# Substitutions in a minibinder against an NLP1-9 GAF domain-containing protein

The starting design was an 83-residue minibinder, modelled against an NLP1-9 GAF domain-containing protein from Planctomycetota. The target sequence may represent just one domain of that protein.

Target: MDSAKMLSTMEGICNQHGWHLGVFYLLEDDRLNCAGQETCIKNPHLRAYQEECKKYKFKKGVGVPGRVWQNQNYEWVNNVQNLDVSEYPRAAPAKTMGIKASLGVPYKQDGNFMGVMEFFNINKVECDSAMVQDIMKKCGG

Starting design: LPRLKVRVPRRQEELFKRAFREGKRYYRRKLRGPMRARFFPADDPDYLIVYVEYEGPEDQDYAYMILLFMANRGVDVRLLEVQ

A model of the two together, with the target as the first chain:
């Protein structure tokens, strides 16, 4: 995977669409792992949440990253604080840090699925289909 | 002093204190100065407001990480404000 291109795509999306944090979960064998270099961090406390995300490895179908991987399609959550730990393994740290809106999208290079980009906002954000389609296109979809 | 304003259920006051002490111990080699928790009533009587105070901006990230350490130990702590 071209990591520089991946990071540039993520930073561009965060800047263009106003996401407060982006992380990338790289597919390695049968797990999504946070590869976790820097992203767009607009609120300093979200750096701690990014570090927390590195502790999670998602199987296919587990959490937003795992469901995005399984379905090969985006998942938008208006407020992750409405989800329990079975739906969202990061529920406790997300509540603590005030994470609300989340968007997961499959990231592809040359038609090959590389992993999942995840974007976060500390406010509730209703799904905007035009925004999602733009982000999906930028992520190779 | 720089500080975080957090909320915790009143029933979890002792769990908060234990988890906070353990979190500070976990990060002891990273912290530059002392970090303290001061407890106050919240508007909702089922909750407490806690100010997590630290000496300077270099410990701010570790204050956040200690909150997450505590959350992972079952404390329902919520960040409200950053000073």
């Amino acid at each position: 995977m071209d990591s520089a291109k991946m990071l540039s795509t993520m930073e561009g999306i965060c800047n263009q669409h106003g996401w407060h944090l982006g992380v990338f979960y790289l597919l390695e064998d049968d797990r999504l792992n946070c590869a976790g270099q820097e992203t767009c961090i607009k609120n300093p406390h979200l750096r701690a949440y990014q570090e927390e995300c590195k502790k999670y490895k998602f199987k296919k179908g587990v959490g937003v990253p795992g469901r995005v991987w399984q379905n090969q399609n985006y998942e938008w959550v208006n407020n992750v604080q409405n989800l329990d730990v079975s739906e969202y393994p990061r529920a406790a740290p997300a509540k603590t840090m005030g994470i609300k809106a989340s968007l997961g999208v499959p990231y592809k290079q040359d038609g090959n699925f590389m992993g999942v980009m995840e974007f976060f906002n500390i406010n509730k954000v209703e799904c905007d289909s035009a925004m999602v389609q733009d982000i999906m296109k930028k992520c190779g979809g | 002093l720089p500080r975080l304003k957090v909320r915790v259920p009143r029933r979890q006051e002792e769990l908060f204190k234990r988890a906070f002490r353990e979190g500070k111990r976990y990060y002891r080699r990273k912290l530059r100065g002392p970090m303290r928790a001061r407890f106050f009533p919240a508007d909702d009587p089922d909750y407490l407001i806690v100010y997590v105070e630290y000496e300077g901006p270099e410990d701010q990230d570790y204050a956040y990480m200690i909150l997450l350490f505590m959350a992972n130990r079952g404390v329902d702590v919520r960040l409200l404000e950053v000073q």

The binder met a largely helical surface with its second helix, its fourth strand and a loop. On the helix, Y64 lay against target H45, A48 and M97, while L68 reached across target A48, E52, P93, T96 and M97, and N72 hydrogen-bonded to target E52. Binder V77, in the loop, and L79, on the strand, made backbone hydrogen bonds to target T96, with L79 also resting against target H45. Binder R78 lay beside target K95, bringing like charges together.

All structures and binding effects described here were computed, and none was measured.

## Step 1: M to K at position 65

Binder M65, on the second helix, only grazed target E51. Of the two, the starting design and the lysine variant, neither was predicted to be the better binder. K65 formed a salt bridge with target E51, but exposed charge pairs compete with water and may have little net value. The starting design remained the running best.

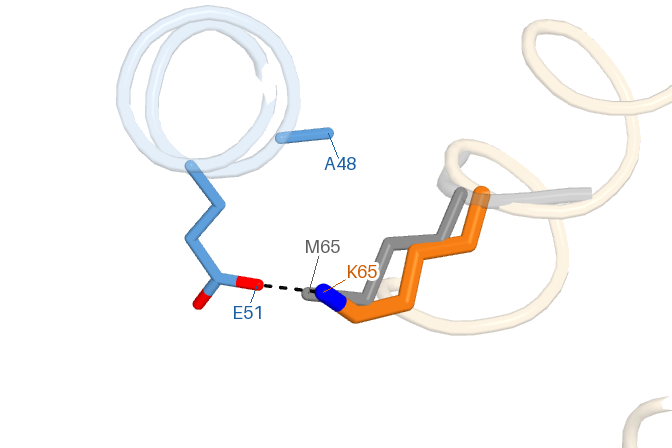
M to K at position 65 near target A48 and E51, with the old side chain gray, the new one orange and target residues blue, as in all the close-ups. Here and below, any dashes link polar atoms that lie close in one sampled model; the text counts only contacts that most of the models share.

## Step 2: L to V at position 68

Binder L68 sat on the same helix, against target A48, E52, P93, T96 and M97. Valine was predicted to favor complex formation strongly, and the variant became the running best.

V68 kept those neighbors except T96. Binder M65 now reached target A48, and binder A71 reached target A92. Binder R78 gained a hydrogen bond to target Q81 and lost its close charge pairing with target K95. The more compact, β-branched side chain probably let the surrounding surfaces settle together.

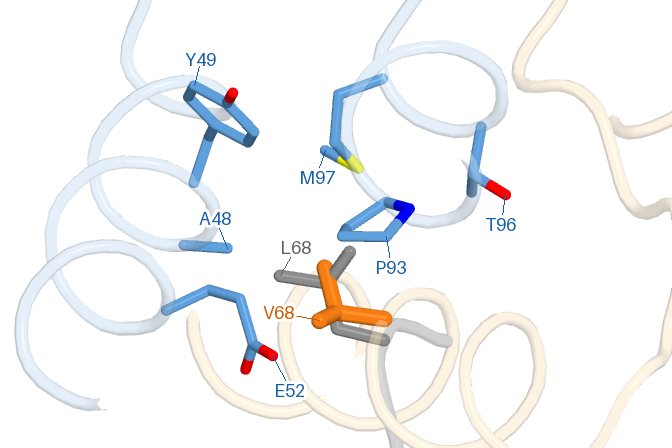
L to V at position 68, with target A48, Y49, E52, P93, T96 and M97.

## Step 3: L to Q at position 79

Binder L79, on the fourth strand, leaned on target H45 and shared a backbone hydrogen bond with target T96. Glutamine, when placed in the running best, shifted predicted binding sharply for the worse and was dropped. The variant could not be placed reliably on the target. Glutamine has the same backbone groups, so the likelier problem was the loss of a hydrophobic side chain beside H45.

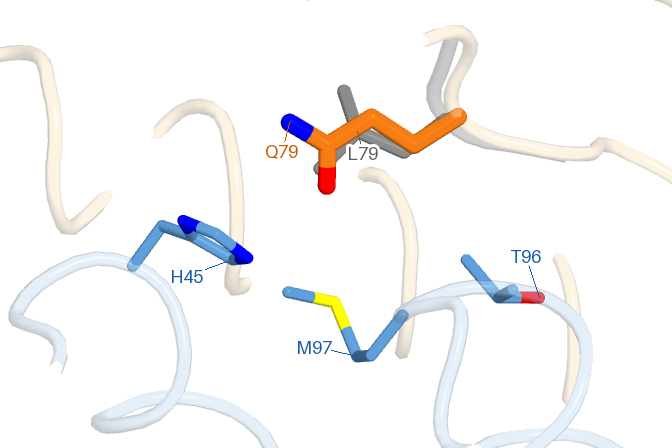
L to Q at position 79, with target H45, T96 and M97.

## Step 4: A to S at position 71

The methyl group of binder A71, on the second helix, touched target A92 and T96. For the serine variant, the interface was predicted to bind far worse, and no dependable arrangement of the complex emerged. Serine adds only a hydroxyl, which may have been costly to bury in a snug, mostly nonpolar spot. Alanine stayed.

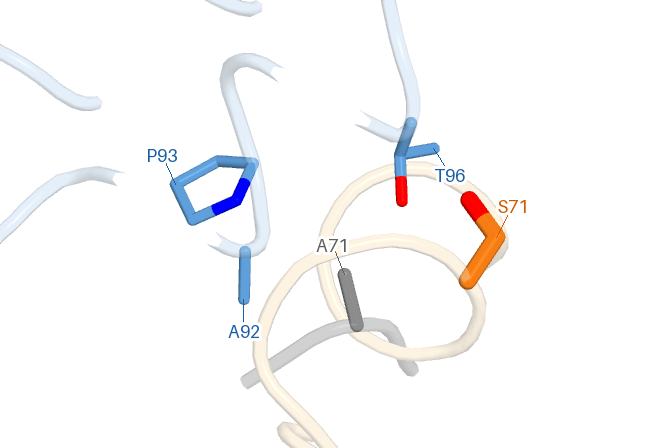
A to S at position 71, overlaid on the earlier design's pose, with target A92, P93 and T96.

## Step 5: N to G at position 72

Binder N72 hydrogen-bonded from the second helix to target E52. Between the running best and the glycine variant, the running best was by far the better predicted binder, and it was kept.

G72 made no persistent contact. Binder A71 lost target T96, and binder R78 lost its bond to target Q81 and again came near the charge of target K95. Removing the amide probably released an anchor, and glycine may also have loosened the helix.

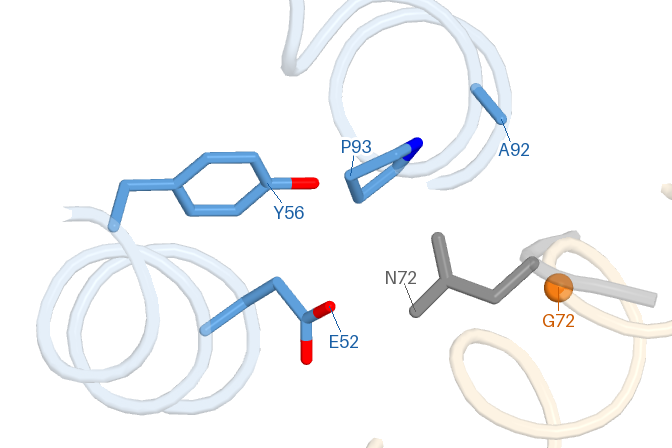
N to G at position 72, with target E52, Y56, A92 and P93.

## Step 6: L to V at position 67

Binder L67, also on the second helix, just brushed target T96. Valine here was predicted to disfavor complex formation heavily and was not kept.

V67 brushed the same residue, while binder R78 traded its bond to target Q81 for proximity to the charge of target K95. The direct contacts did not explain so large an effect. Leucine may have been supporting the binder's own fold.

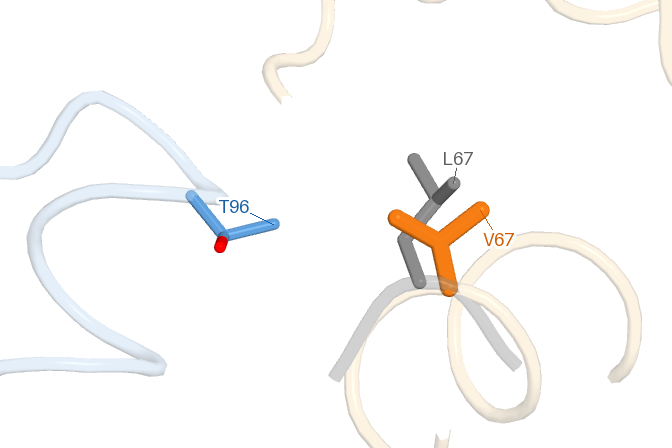
L to V at position 67, with target T96.

## Step 7: V to H at position 82

Binder V82, on the fourth strand near the chain's end, rested against target H45. Histidine, when placed in the running best, left predicted binding about where it was. H82 had no lasting contact with the target, although binder V77 gained side-chain contact with target T96. The touch at position 82 therefore seemed dispensable, and the running best was unchanged.

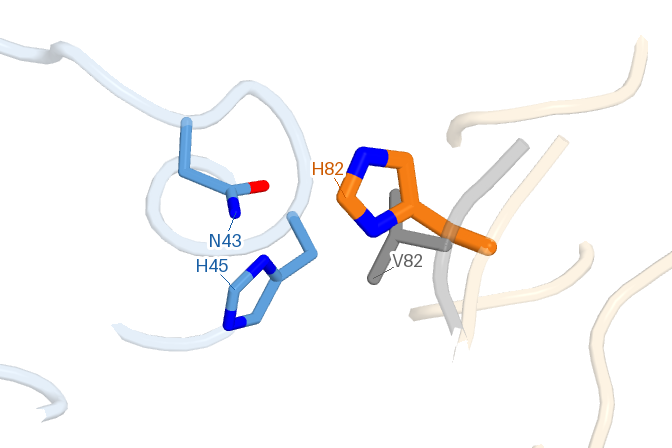
V to H at position 82, with target N43 and H45.

## Step 8: Y to P at position 64

In the running best, binder Y64 lay against target H45 and M97 from the second helix. For the proline variant, the interface was predicted to bind better, and it became the new running best.

P64 had the same neighbors, so the contacts alone did not account for the gain. Proline is often tolerated near the start of a helix, where its rigid ring may have steadied the backbone while still offering a nonpolar surface.

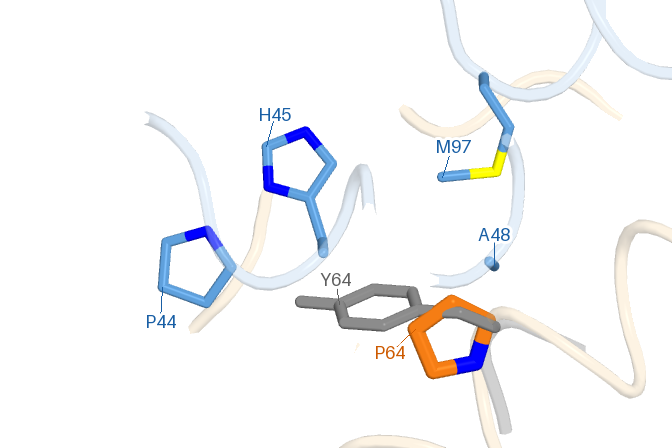
Y to P at position 64, with target P44, H45, A48 and M97.

## Step 9: M to L at position 65

Binder M65 now lay along target A48 and E51. Of the two, the running best and the leucine variant, the better predicted binder was the running best, so methionine stayed.

L65 touched the same residues, and binder V68 picked up a contact with target A48. Since lysine had been tolerated earlier, this position may suit a long, flexible, unbranched side chain better than a branched one.

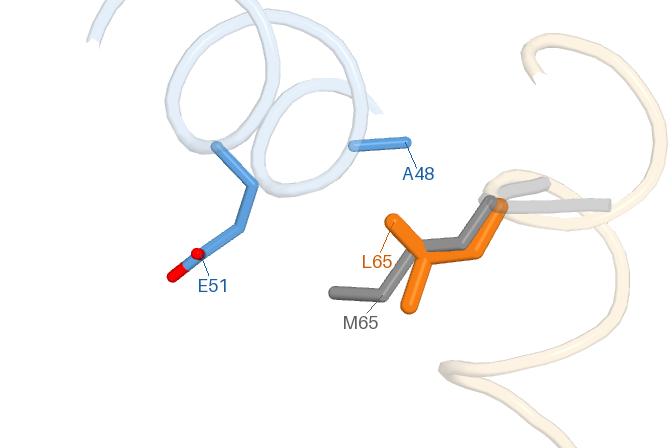
M to L at position 65, with target A48 and E51.

## Step 10: V to I at position 68

Binder V68 nestled against target E52, P93 and M97. Isoleucine was predicted to leave complex formation essentially unaffected, and valine was retained. I68 kept those contacts and also reached target A48. Isoleucine is the size of the original leucine but branches like valine, which suggested that shape mattered more here than volume.

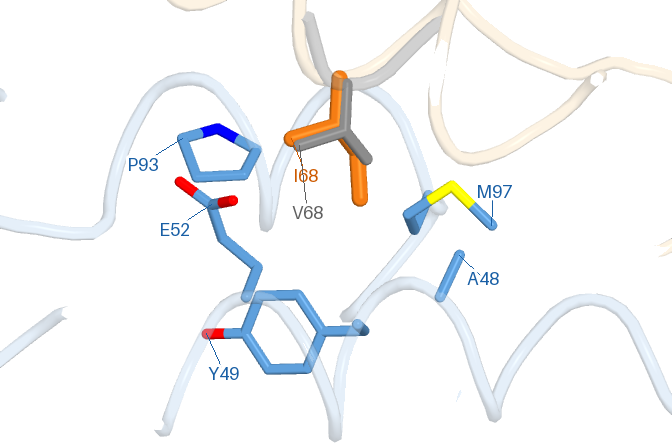
V to I at position 68, with target A48, Y49, E52, P93 and M97.

## Step 11: A to L at position 71

Binder A71 fitted against target A92 and T96. Leucine, when placed in the running best, caused a large unfavorable shift in predicted binding and was discarded.

L71 touched target A92 and P93 but not T96. Binder N72 lost its bond to target E52, binder V68 lost target P93, and binder M65 moved from target E51 to R47. The charges of binder R78 and target K95 also drew close. The extra bulk probably levered the helix out of position.

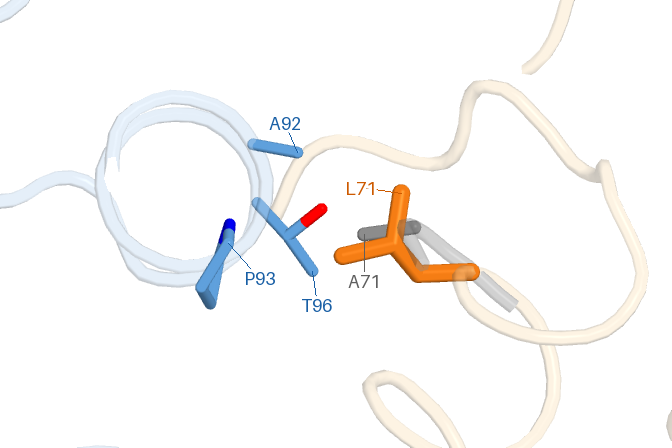
A to L at position 71, with target A92, P93 and T96.

## Step 12: A to T at position 71

Threonine was the next replacement for the binder methyl that faced target A92 and T96. For this variant, the interface was predicted to bind far worse, and the model gave no trustworthy complex. Threonine brings both a hydroxyl and added bulk, each of which had seemed unwelcome here. The running best stood.

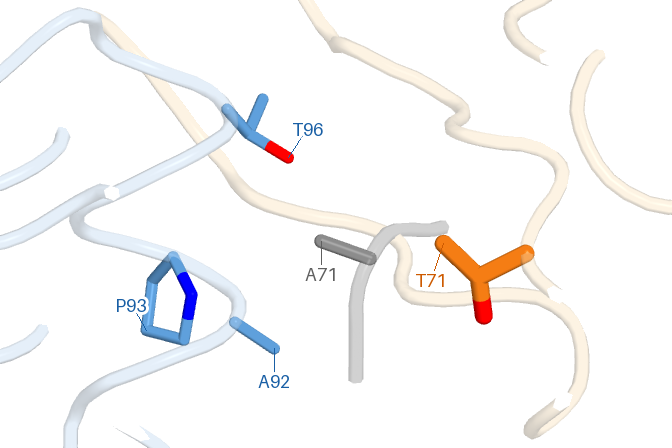
A to T at position 71, overlaid on the earlier design's pose, with target A92, P93 and T96.

## Step 13: N to D at position 72

The amide of binder N72 supplied a hydrogen bond to target E52. Of the running best and the aspartate variant, the running best was predicted to bind much better and was kept.

D72 placed a negative charge beside target E52. Binder V68 lost target P93, binder A71 lost target A92, and binder V77 lost its backbone bond to target T96, while binder R78 approached the charge of target K95. Swapping a hydrogen-bond donor for a repelling carboxylate probably unsettled the surrounding interface.

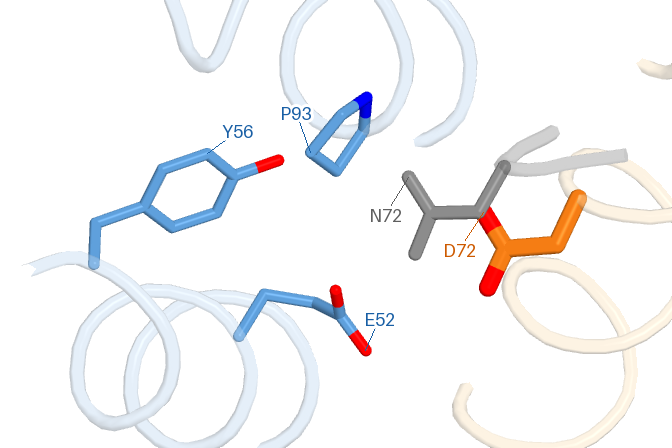
N to D at position 72, with target E52, Y56 and P93.

## Step 14: N to Y at position 72

Tyrosine next replaced binder N72, the hydrogen-bonding partner of target E52. The substitution was predicted to disfavor complex formation strongly and was not carried forward.

Y72 hydrogen-bonded to target E52 and Y56 and pressed against target E52 and P93. However, binder A71 lost both target A92 and T96, and binder M65 lost target E51. The large ring apparently made its own contacts at the expense of the helix's close fit.

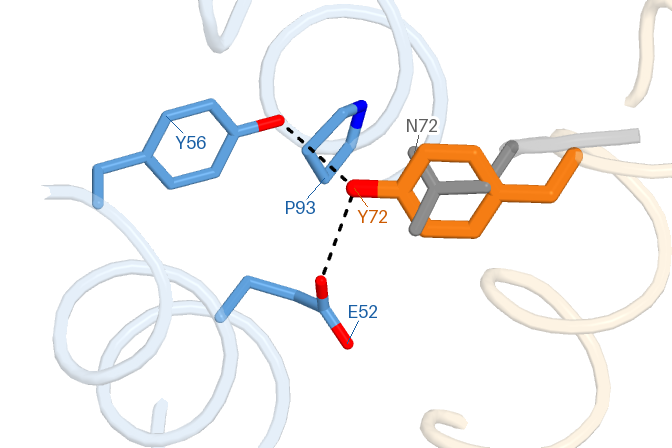
N to Y at position 72, with target E52, Y56 and P93.

## Step 15: A to I at position 71

Binder A71 still sat against target A92 and T96. Isoleucine, when placed in the running best, shifted predicted binding far in the unfavorable direction, leaving the variant without a reliable placement. As with leucine, a nonpolar side chain was evidently not enough if it was too large. Alanine remained.

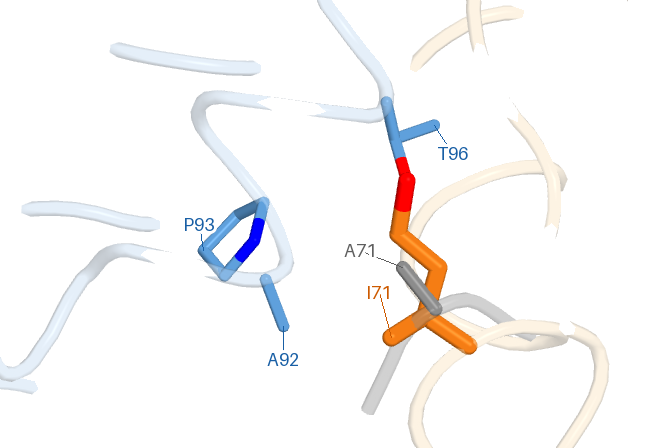
A to I at position 71, with target A92, P93 and T96.

## Step 16: L to Q at position 79

This substitution recurred in a running best that now carried P64, with binder L79 still touching target H45 and backbone-bonded to target T96. The glutamine variant's interface was again predicted to bind far worse, and its position on the target was uncertain. The apparent need for a hydrophobic side chain had persisted, and leucine stayed.

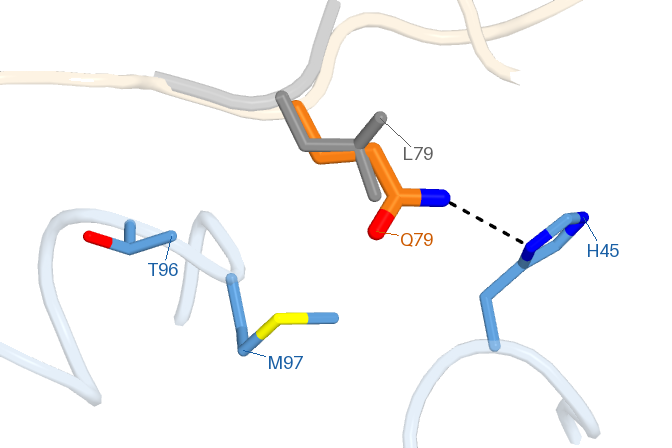
L to Q at position 79 in the P64 background, with target H45, T96 and M97.

## Step 17: L to G at position 79

Glycine removed the binder side chain that met target H45, at a residue whose backbone paired with target T96. Of the two designs, the running best was the far better predicted binder and was retained.

The variant adopted a different pose, in which G79 had no stable target contact. Together with glutamine, this suggested that leucine's nonpolar bulk held the strand where its backbone bond could form.

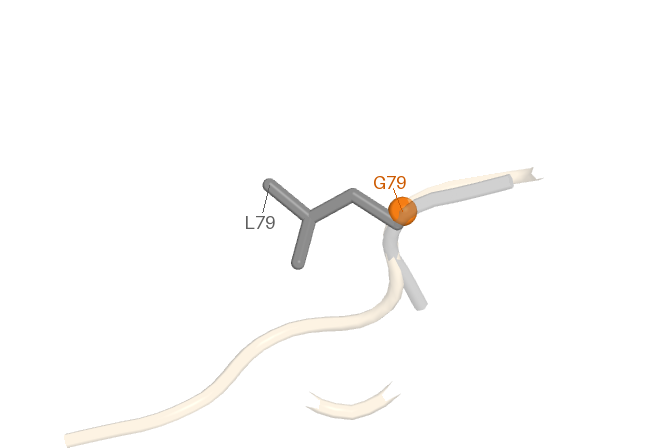
L to G at position 79, with the earlier binder overlaid on the variant's pose and no target residues drawn.

## Step 18: P to E at position 64

The ring of binder P64 lay against target H45 and M97. Glutamate was predicted to disfavor complex formation severely, and no credible pose was found. Tyrosine and proline had both offered a nonpolar ring, whereas a carboxylate was probably expensive to shield from water beside M97. Proline was kept.

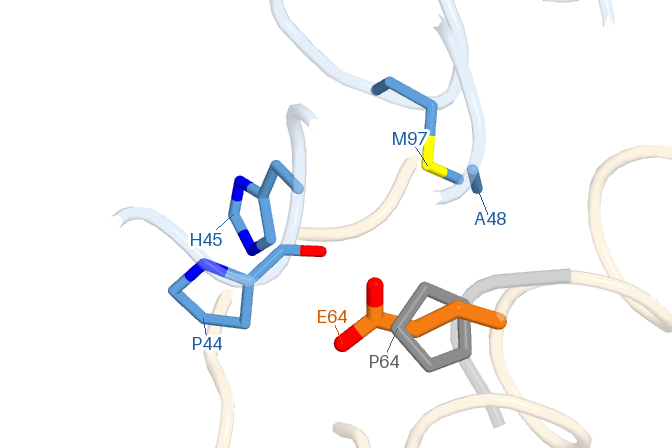
P to E at position 64, with target P44, H45, A48 and M97.

## Step 19: N to V at position 72

Binder N72 still held its hydrogen bond to target E52. Valine, when placed in the running best, made predicted binding far worse, and the complex could not be modelled with confidence. Valine is near asparagine in size, but its side chain cannot donate a hydrogen bond, which probably left E52 without its partner. Asparagine stayed.

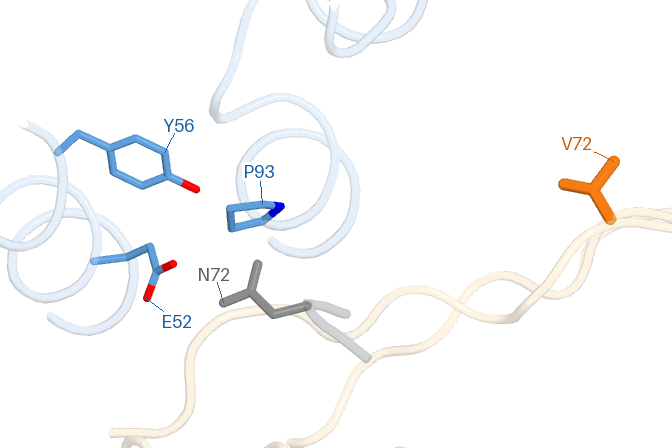
N to V at position 72, overlaid on the earlier design's pose, with target E52, Y56 and P93.

## The final design

The best design overall carried two substitutions, L to V at position 68 and Y to P at position 64. It was predicted to bind far better than the start, with a confidently modelled interface.

Final design: LPRLKVRVPRRQEELFKRAFREGKRYYRRKLRGPMRARFFPADDPDYLIVYVEYEGPEDQDYAPMILVFMANRGVDVRLLEVQ

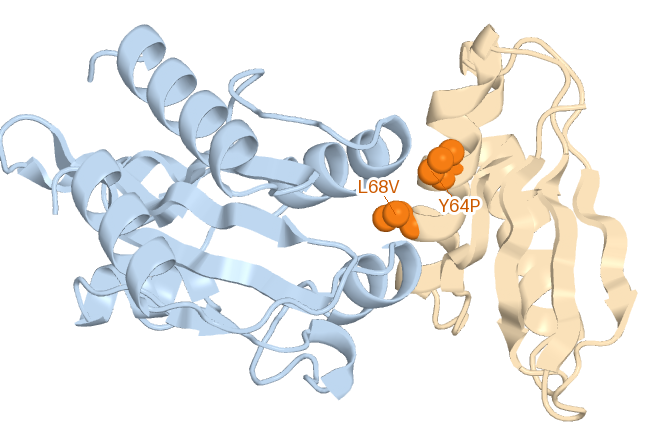
The whole final complex, with the target pale blue, the binder pale orange and the side chains that differ from the start as orange spheres.

## What the target wanted from a binder

The predictions favored a closely fitting helix with compact nonpolar side chains: proline at binder position 64 against target H45 and M97, valine or isoleucine at 68 against target E52, P93 and M97, and alanine at 71 against target A92 and T96. At binder position 72 they favored asparagine, a small neutral donor to target E52. Alongside the helix, they favored hydrophobic binder L79 against target H45, with the backbones of binder V77 and L79 bonded to target T96.

The margins were more forgiving, with little predicted change from lysine at binder position 65 or histidine at 82. The predictions argued against added bulk or a hydroxyl at 71, an acid at 64 or 72, and a polar or absent side chain at 79. They also disfavored glycine, valine or tyrosine at 72, leucine at 65, and valine at 67, despite that position's slight contact. An extra salt bridge or hydrogen bond did not by itself improve predicted binding, and preserving the fit of the whole helix appeared to matter more.